Engineer: The target is an AraC family transcriptional regulator from Bacillota, possibly just one domain of it: MSFYHILEYIDSHSSEPLEVQELARLCHMSYSHFAKLFRENYGRSCKEYIKYIRLNKAQDLLVNSDLDIDYIAQETGFYDSSHFIRQYKSWRGITPKQERKFIVS

The starting binder is a nanobody: QVQLVESGGGLVQAGGSLRLSCAASGITFSSYDMGWYRQAPGKERELVAGIRSSNGSTYYADSVKGRFTISRDNAKNTVYLQMNSLKPEDTAVYYCAAVSLSVIGTLYWGQGTQVTVSS

Computed backbone of the complex, before any changes:
């Protein structure tokens, strides 16, 4: 596939295992060429981009549903809830549980 | 260049009040979720209060509910923490934080302001 379609592919497959080596292969590129081109176009590594896509989808589910936190971690492609919670807090400064405790007055 | 500058800390007697301010520059303030955290000596930094940019919803830690109020003034690029009925347990360095709503969600911290509550 064309390199410029890789973001659509990542978005569609974000809940599944995504190896950067396989993404490079899908684009008919060496790992190093793919990694360089990805950083030049998007300002961060492909691995970081995948993480933030998963976190954004998880945030949407946290805010817009009553789904269990363990379920959200699984549905958005995190290995387990502890990893999800740690990554979410690193990204937002708050835990998924705290995110849900915000109240509109 | 993002800067968060806290002010309003100090020494106060138990039962007293303080108002913390955090002035933000180098960001589109209305697009950031804001929070106040605190860290006492020997303890981990904890979220005290938060306020969302999208709908103004708020969070409070159980230890401060009913005593502390977070607010924001987007025209002044400032977030406030009104702290009433202060207790010695509230003694800590208070930090302002800003979180971007972008995909990356960059987290920015202020330098902190000391609050000391004497008995």
């Amino acid at each position: 596939m064309s390199f410029y379609h890789i973001l659509e592919y990542i978005d569609s497959h974000s809940s599944e295992p995504l190896e950067v080596q396989e993404l490079a292969r899908l684009c008919h590129m060496s790992y190093s060429h793919f990694a360089k081109l990805f950083r030049e176009n998007y300002g961060r590594s492909c691995k970081e981009y995948i993480k933030y896509i998963r976190l954004n989808k998880a945030q949407d589910l946290l805010v817009n549903s009553d789904l269990d936190i363990d379920y959200i971690a699984q549905e958005t492609g995190f290995y387990d809830s502890s990893h999800f919670i740690r990554q979410y807090k690193s990204w937002r400064g708050i835990t998924p549980k705290q995110e849900r405790k915000f109240i509109v007055s | 260049q993002v800067q968060l500058v806290e002010s309003g800390g100090g020494l106060v007697q138990a039962g007293g009040s303080l108002r913390l301010s955090c002035a933000a520059s180098g960001i589109t303030f209305s697009s950031y979720d804001m929070g106040w955290y605190r860290q006492a000596p020997g303890k981990e930094r904890e979220l005290v209060a938060g306020i969302r940019s999208s709908n103004g919803s708020t969070y409070y830690a159980d230890s401060v509910k009913g005593r502390f109020t977070i607010s924001r003034d987007n025209a002044k690029n400032t977030v406030y923490l009104q702290m009433n009925s202060l207790k010695p347990e509230d003694t800590a360095v208070y930090y302002c934080a800003a979180v971007s709503l972008s995909v990356i969600g960059t987290l920015y911290w202020g330098q902190g302001t000391q609050v000391t509550v004497s008995s």

How does it sit, numbering each chain sequentially?

Analyst: All structures and outcomes here are computed, not measured. The binder's CDR3 lies against the target's R44, Y52, N56, W91 and R92, while CDR2 follows the target's tail from Q98 to V104. Binder D33 and R52 form salt bridges with target R92 and E99 respectively, and framework Y37 and L47 meet target G93, I94 and Q98.

Engineer: Does V to H at position 103, with I to E at position 104, bind better or worse?

Analyst: Far worse, by prediction, with no reliable docking. Binder V103 and I104 lie against target N56, R44 and Y52, and their backbones hydrogen-bond to target W91. Polar replacements may suit this partly aromatic patch poorly, but neither swap is isolated.

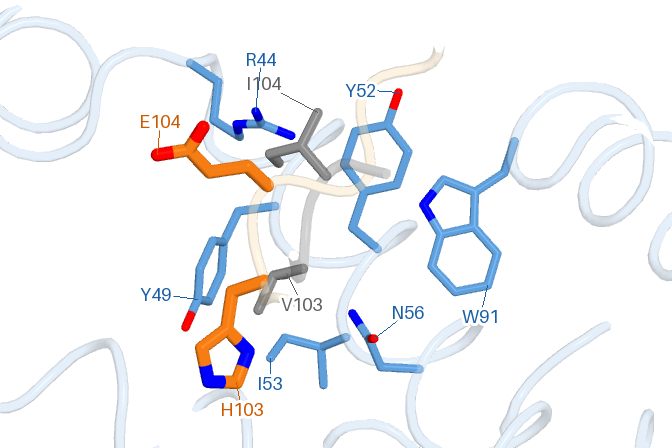
Binder V to H at 103 and I to E at 104 by target Y52, N56 and W91, with old side chains gray, new ones orange and target residues blue. The close-ups each come from a single predicted structure, whose polar contacts are dashed; the text follows the consensus of the predictions, so the two can differ.

Engineer: Which way does binding move with S to A at position 57 and I to P at position 104?

Analyst: Predicted binding stays about level, so we keep the start. Binder A57 touches target F102, I103 and V104 as serine does. Binder P104 keeps target R44 but loses Y52 and the backbone bond to W91.

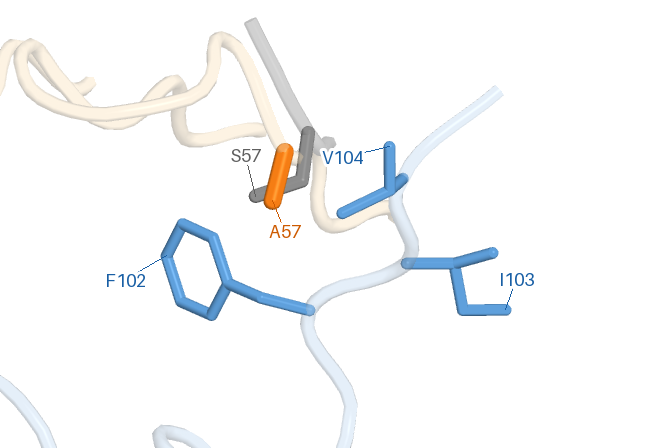
Binder S to A at 57, beside target F102, I103 and V104.

Engineer: Should we expect improvement from I to P at position 104 alone?

Analyst: No, expect a decline. Proline touches target Y52 but loses R44 and W91, and binder S100 and V103 lose backbone bonds to target R92 and N56. Its rigid ring probably distorts the loop. The comparison suggests that alanine at binder 57 offsets the cost.

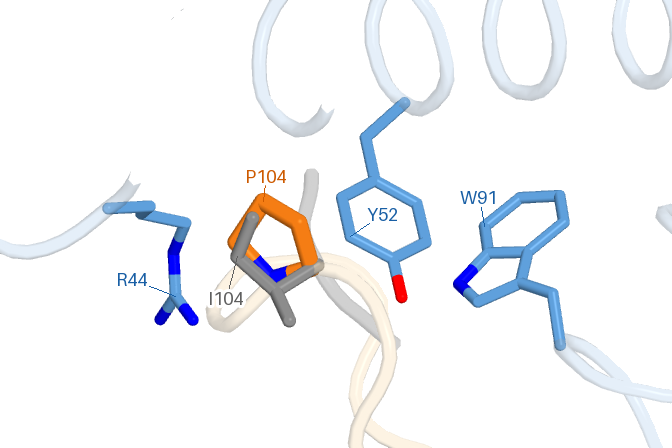
Binder I to P at 104, with target R44, Y52 and W91.

Engineer: Is G to N at position 105 worth ordering?

Analyst: Predicted binding drops. Glycine only grazes target W91, while asparagine rests against W91 and Y52. But binder S100 and V103 lose those same backbone bonds, so the loop may need glycine's flexibility.

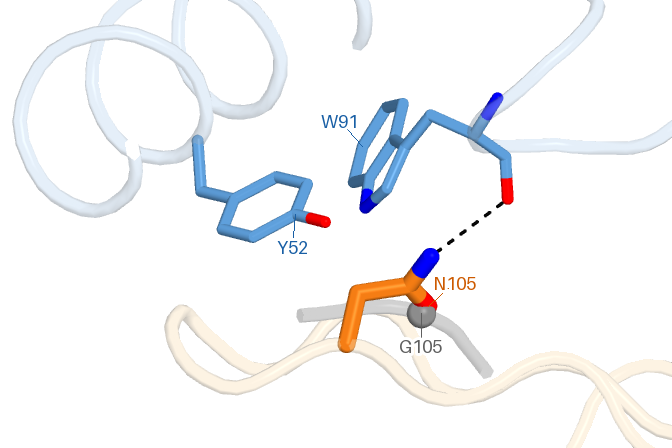
Binder G to N at 105, with target Y52 and W91.

Engineer: What direction for T to G at position 58 with I to Y at position 104?

Analyst: Sharply downward in the prediction, with no dependable placement. Binder T58 pairs backbone to backbone with target I103, and glycine could loosen that strand. Tyrosine also adds a hydroxyl near target R44 and Y52, so the cause is unresolved.

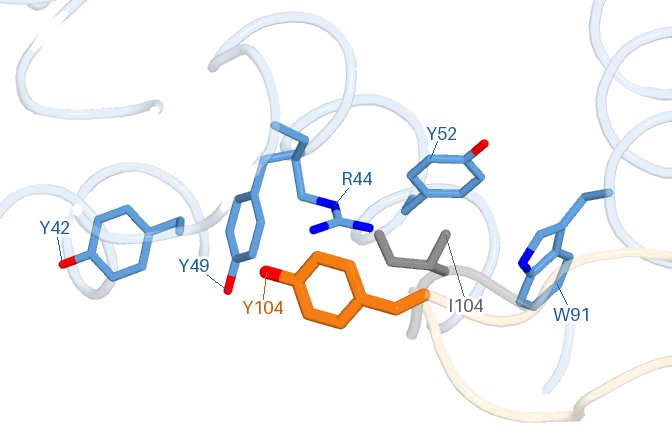
Binder I to Y at 104, overlaid on the earlier pose, near target R44, Y49 and Y52.

Engineer: Would T to I at position 58 help?

Analyst: No, expect no meaningful change, so threonine stays. The bond to target I103 survives, as makes sense for a main-chain contact and two similarly branched side chains.

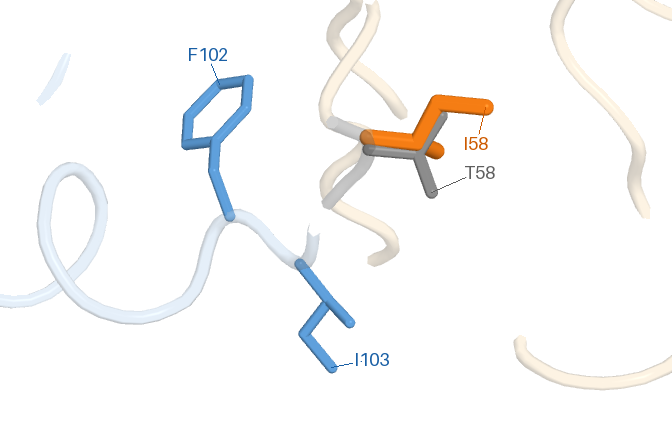
Binder T to I at 58, beside target F102 and I103.

Engineer: Better or worse with Y to S at position 59 and V to S at position 103?

Analyst: Predicted to be much worse, and the binding mode becomes uncertain. Binder Y59 covers target Q98, K101 and F102, and binder V103 leans on target N56. Serines plausibly offer too little nonpolar surface at one site or both.

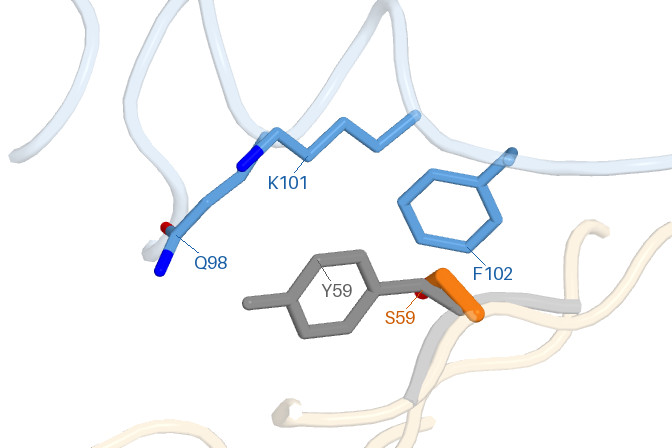
Binder Y to S at 59, overlaid on the earlier pose, with target Q98, K101 and F102.

Engineer: Where do S to A at position 57, L to F at position 101 and L to A at position 107 take us?

Analyst: Predicted binding falls steeply, without a trustworthy complex. Alanine at 57 is tolerated earlier, which casts suspicion on the leucine swaps. Both leucines only brush the target around R92, so their contacts don't explain the fall.

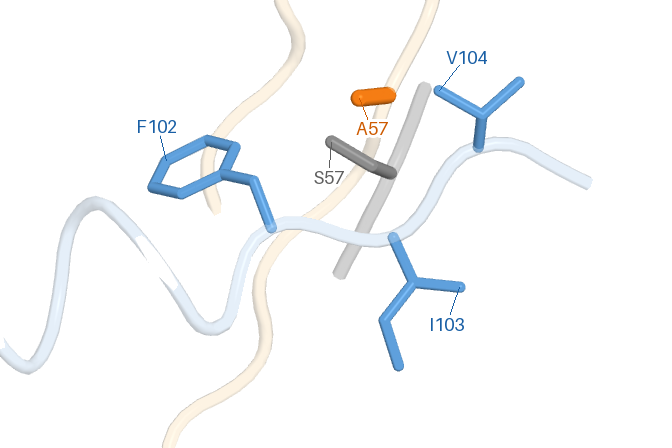
Binder S to A at 57, with target F102, I103 and V104.

Engineer: Should R to Y at position 52 with I to R at position 104 improve things?

Analyst: No, expect a large decline and no settled docking. Binder R52 bonds to both the charge and backbone of target E99, and tyrosine cannot replace the salt bridge. Arginine at binder 104 also puts a like charge near target R44. Either could hurt.

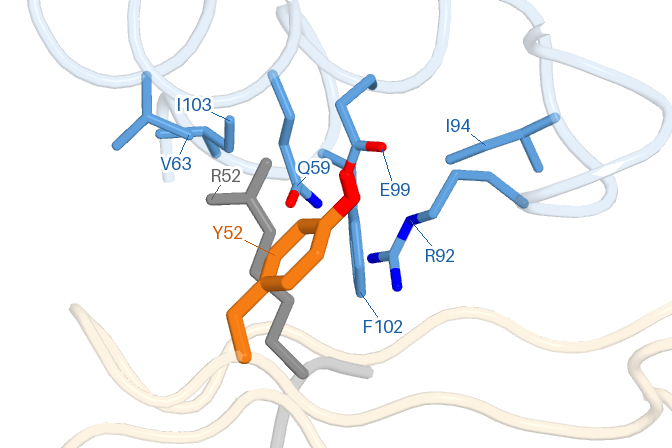
Binder R to Y at 52, with target R92, E99 and F102 among the surrounding residues.

Engineer: Would you order R to N at position 52, T to F at position 58 and I to Y at position 104?

Analyst: No, it is predicted to bind far worse, with no clear placement. Again the salt bridge to target E99 is given up, but the two added rings prevent blaming that alone.

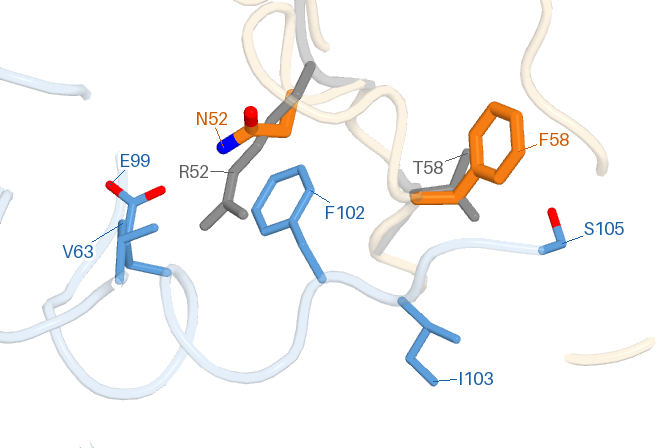
Binder R to N at 52 and T to F at 58, overlaid on the earlier pose, near target E99, F102 and I103.

Engineer: Up or down for S to V at position 57?

Analyst: Far down, by prediction, and the docking becomes unreliable. Serine and alanine both fit against target F102, I103 and V104, so branched valine is probably too bulky despite the nonpolar surroundings.

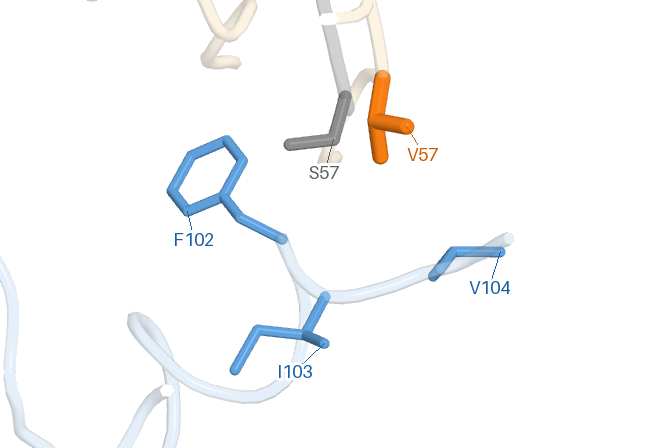
Binder S to V at 57, against target F102, I103 and V104.

Engineer: Do we gain from D to S at position 33, I to L at position 104 and L to F at position 107?

Analyst: No, expect a severe loss, with no credible complex. Removing binder D33's salt bridge to target R92 is a plausible cause, though both CDR3 side chains change shape too.

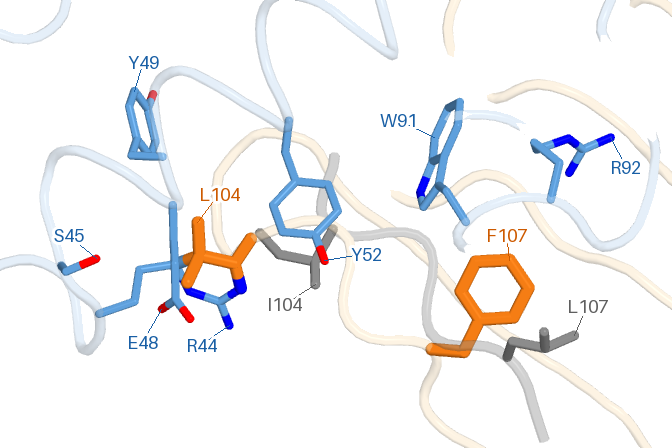
Binder I to L at 104 and L to F at 107, near target R44, Y52, W91 and R92.

Engineer: Does I to W at position 104 bind better or worse?

Analyst: Better, in the prediction, and it becomes the best design so far. Tryptophan retains target R44, Y52 and the backbone bond to W91, and also reaches Y49. Its broad ring likely covers this aromatic patch more fully.

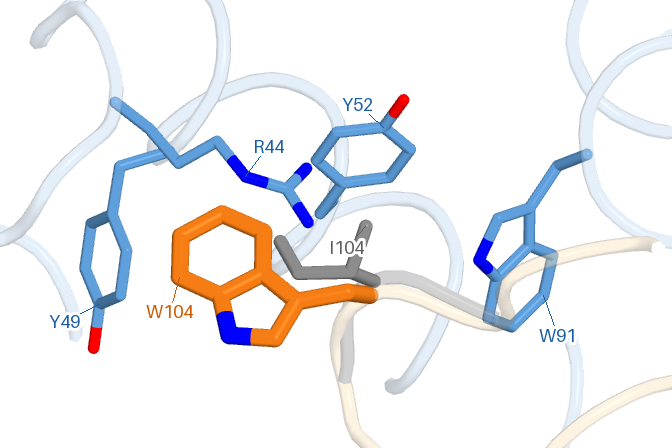
Binder I to W at 104, with target R44, Y49, Y52 and W91.

Engineer: From there, which direction for N to D at position 55, T to S at position 58 and S to K at position 100?

Analyst: Steeply downward for predicted binding, with no convincing placement. Binder N55 only skims target V104, and binder T58 bonds through its main chain. Lysine at binder 100 would bring positive charge near target R92, a possible but untested cause.

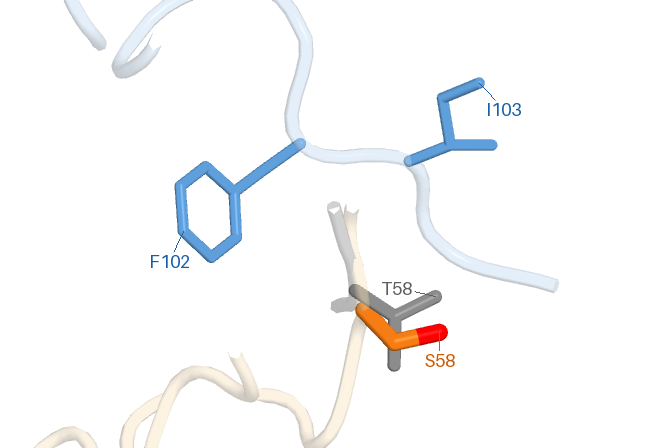
Binder T to S at 58, overlaid on the earlier pose, beside target F102 and I103.

Engineer: Should we expect more from S to A at position 57, V to L at position 99 and L to M at position 101?

Analyst: Yes, improvement is expected, and all three carry forward. Binder L99 reaches target I94 as well as R92, A57 keeps serine's contacts, and M101 remains peripheral. Binder S100 now touches target W91, though binder W104 loses target Y52 and its bond to W91. Extra nonpolar coverage may help, but the credit is shared.

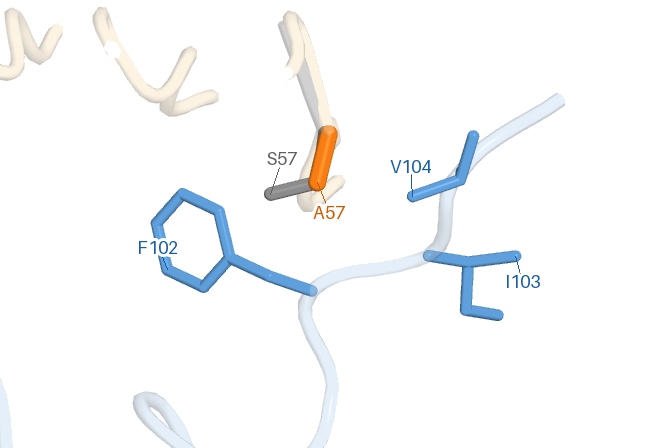
Binder S to A at 57, next to target F102, I103 and V104.

Engineer: Better or worse with I to P at position 51, L to N at position 99 and S to L at position 100?

Analyst: Much worse, as modelled, with no dependable docking. Binder I51 hardly meets the target, but proline could disturb its strand. Asparagine replaces nonpolar contact with target R92 and I94, and leucine might crowd target W91. These effects can't be separated.

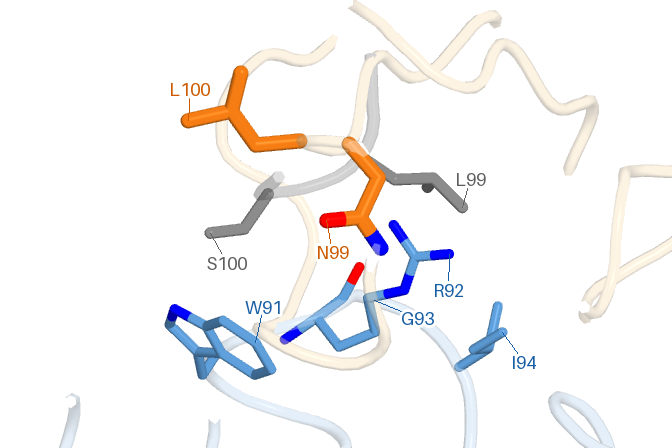
Binder S to L at 100 and L to N at 99, overlaid on the earlier pose, with target W91 through I94.

Engineer: Which way for Y to I at position 59 with S to N at position 100?

Analyst: Upward: predicted binding improves, making this the best design so far. Binder I59 keeps tyrosine's contacts with target Q98, K101 and F102. Binder N100 adds hydrogen bonds to the backbone of target W91 and R92, and binder G105 gains one to target R44. These may steady the loop, though neither swap is tested alone.

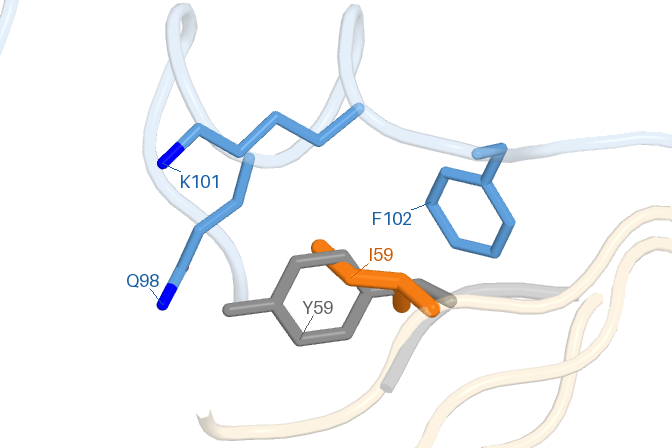
Binder Y to I at 59, with target Q98, K101 and F102.

Engineer: Would G to L at position 50 improve on that?

Analyst: No, expect a large decline. Glycine scarcely reaches target F102, while leucine presses on F102 and I94, and binder A57 loses target I103. The added bulk probably nudges the target's tail out of place.

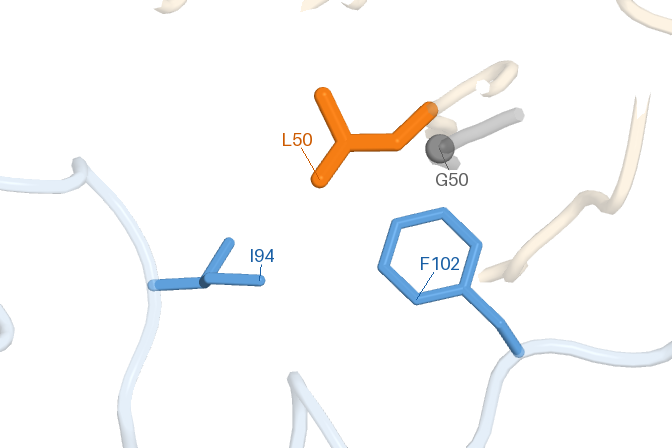
Binder G to L at 50, with target I94 and F102.

Engineer: And is D to G at position 33 one to order?

Analyst: No, predicted binding is far worse, with no reliable arrangement. Aspartate sits near the like-charged target E99, but its salt bridge to target R92 apparently matters more. Glycine may also loosen CDR1.

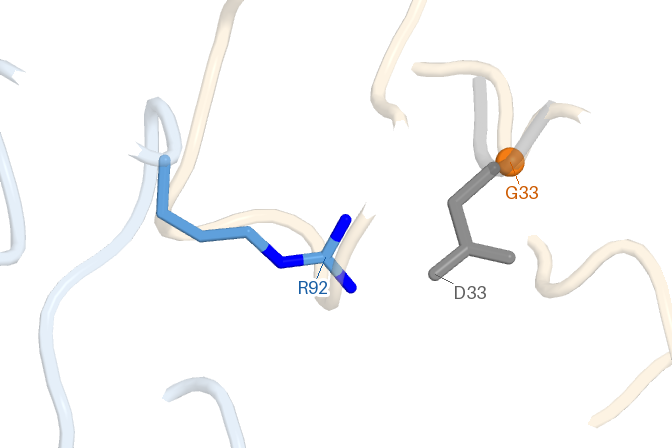
Binder D to G at 33, overlaid on the earlier pose, with target R92.

Engineer: Which design comes out best overall?

Analyst: The one carrying A57, I59, L99, N100, M101 and W104, predicted to bind far better than the start, with a confidently modelled interface: QVQLVESGGGLVQAGGSLRLSCAASGITFSSYDMGWYRQAPGKERELVAGIRSSNGATIYADSVKGRFTISRDNAKNTVYLQMNSLKPEDTAVYYCAALNMSVWGTLYWGQGTQVTVSS

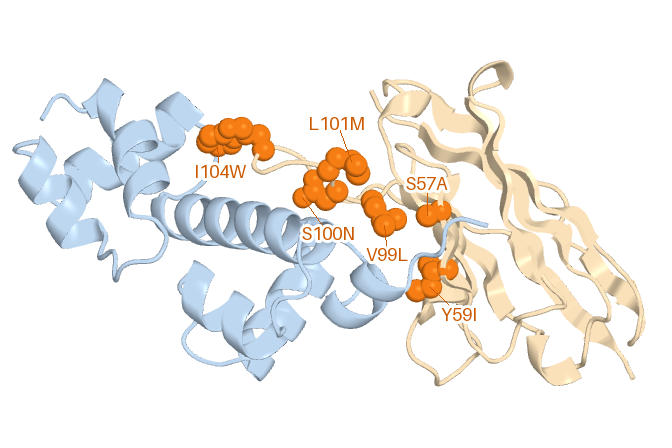
The final complex, target pale blue and binder pale orange, with side chains that differ from the start as orange spheres.

Engineer: So what does this target want from a binder?

Analyst: The predictions favor an acid at binder 33 for target R92, and arginine at binder 52 for target E99, though that arginine is never swapped alone. Along the target's tail, they favor a small residue at binder 57, backbone pairing at 58 and nonpolar bulk at 59.

In CDR3 they favor tryptophan at 104, which ends up against target Y42 and Y49, beside binder V103 on target Y49, Y52, I53 and N56. Leucine at binder 99 and hydrogen-bonding asparagine at 100 appear to suit the target's W91 to I94 stretch, although both arrive with other swaps.

They argue against proline at binder 104, losing the acid at 33, and added bulk at 50, 57 or 105. In those tight places, even a side chain that gains contact can cost predicted binding.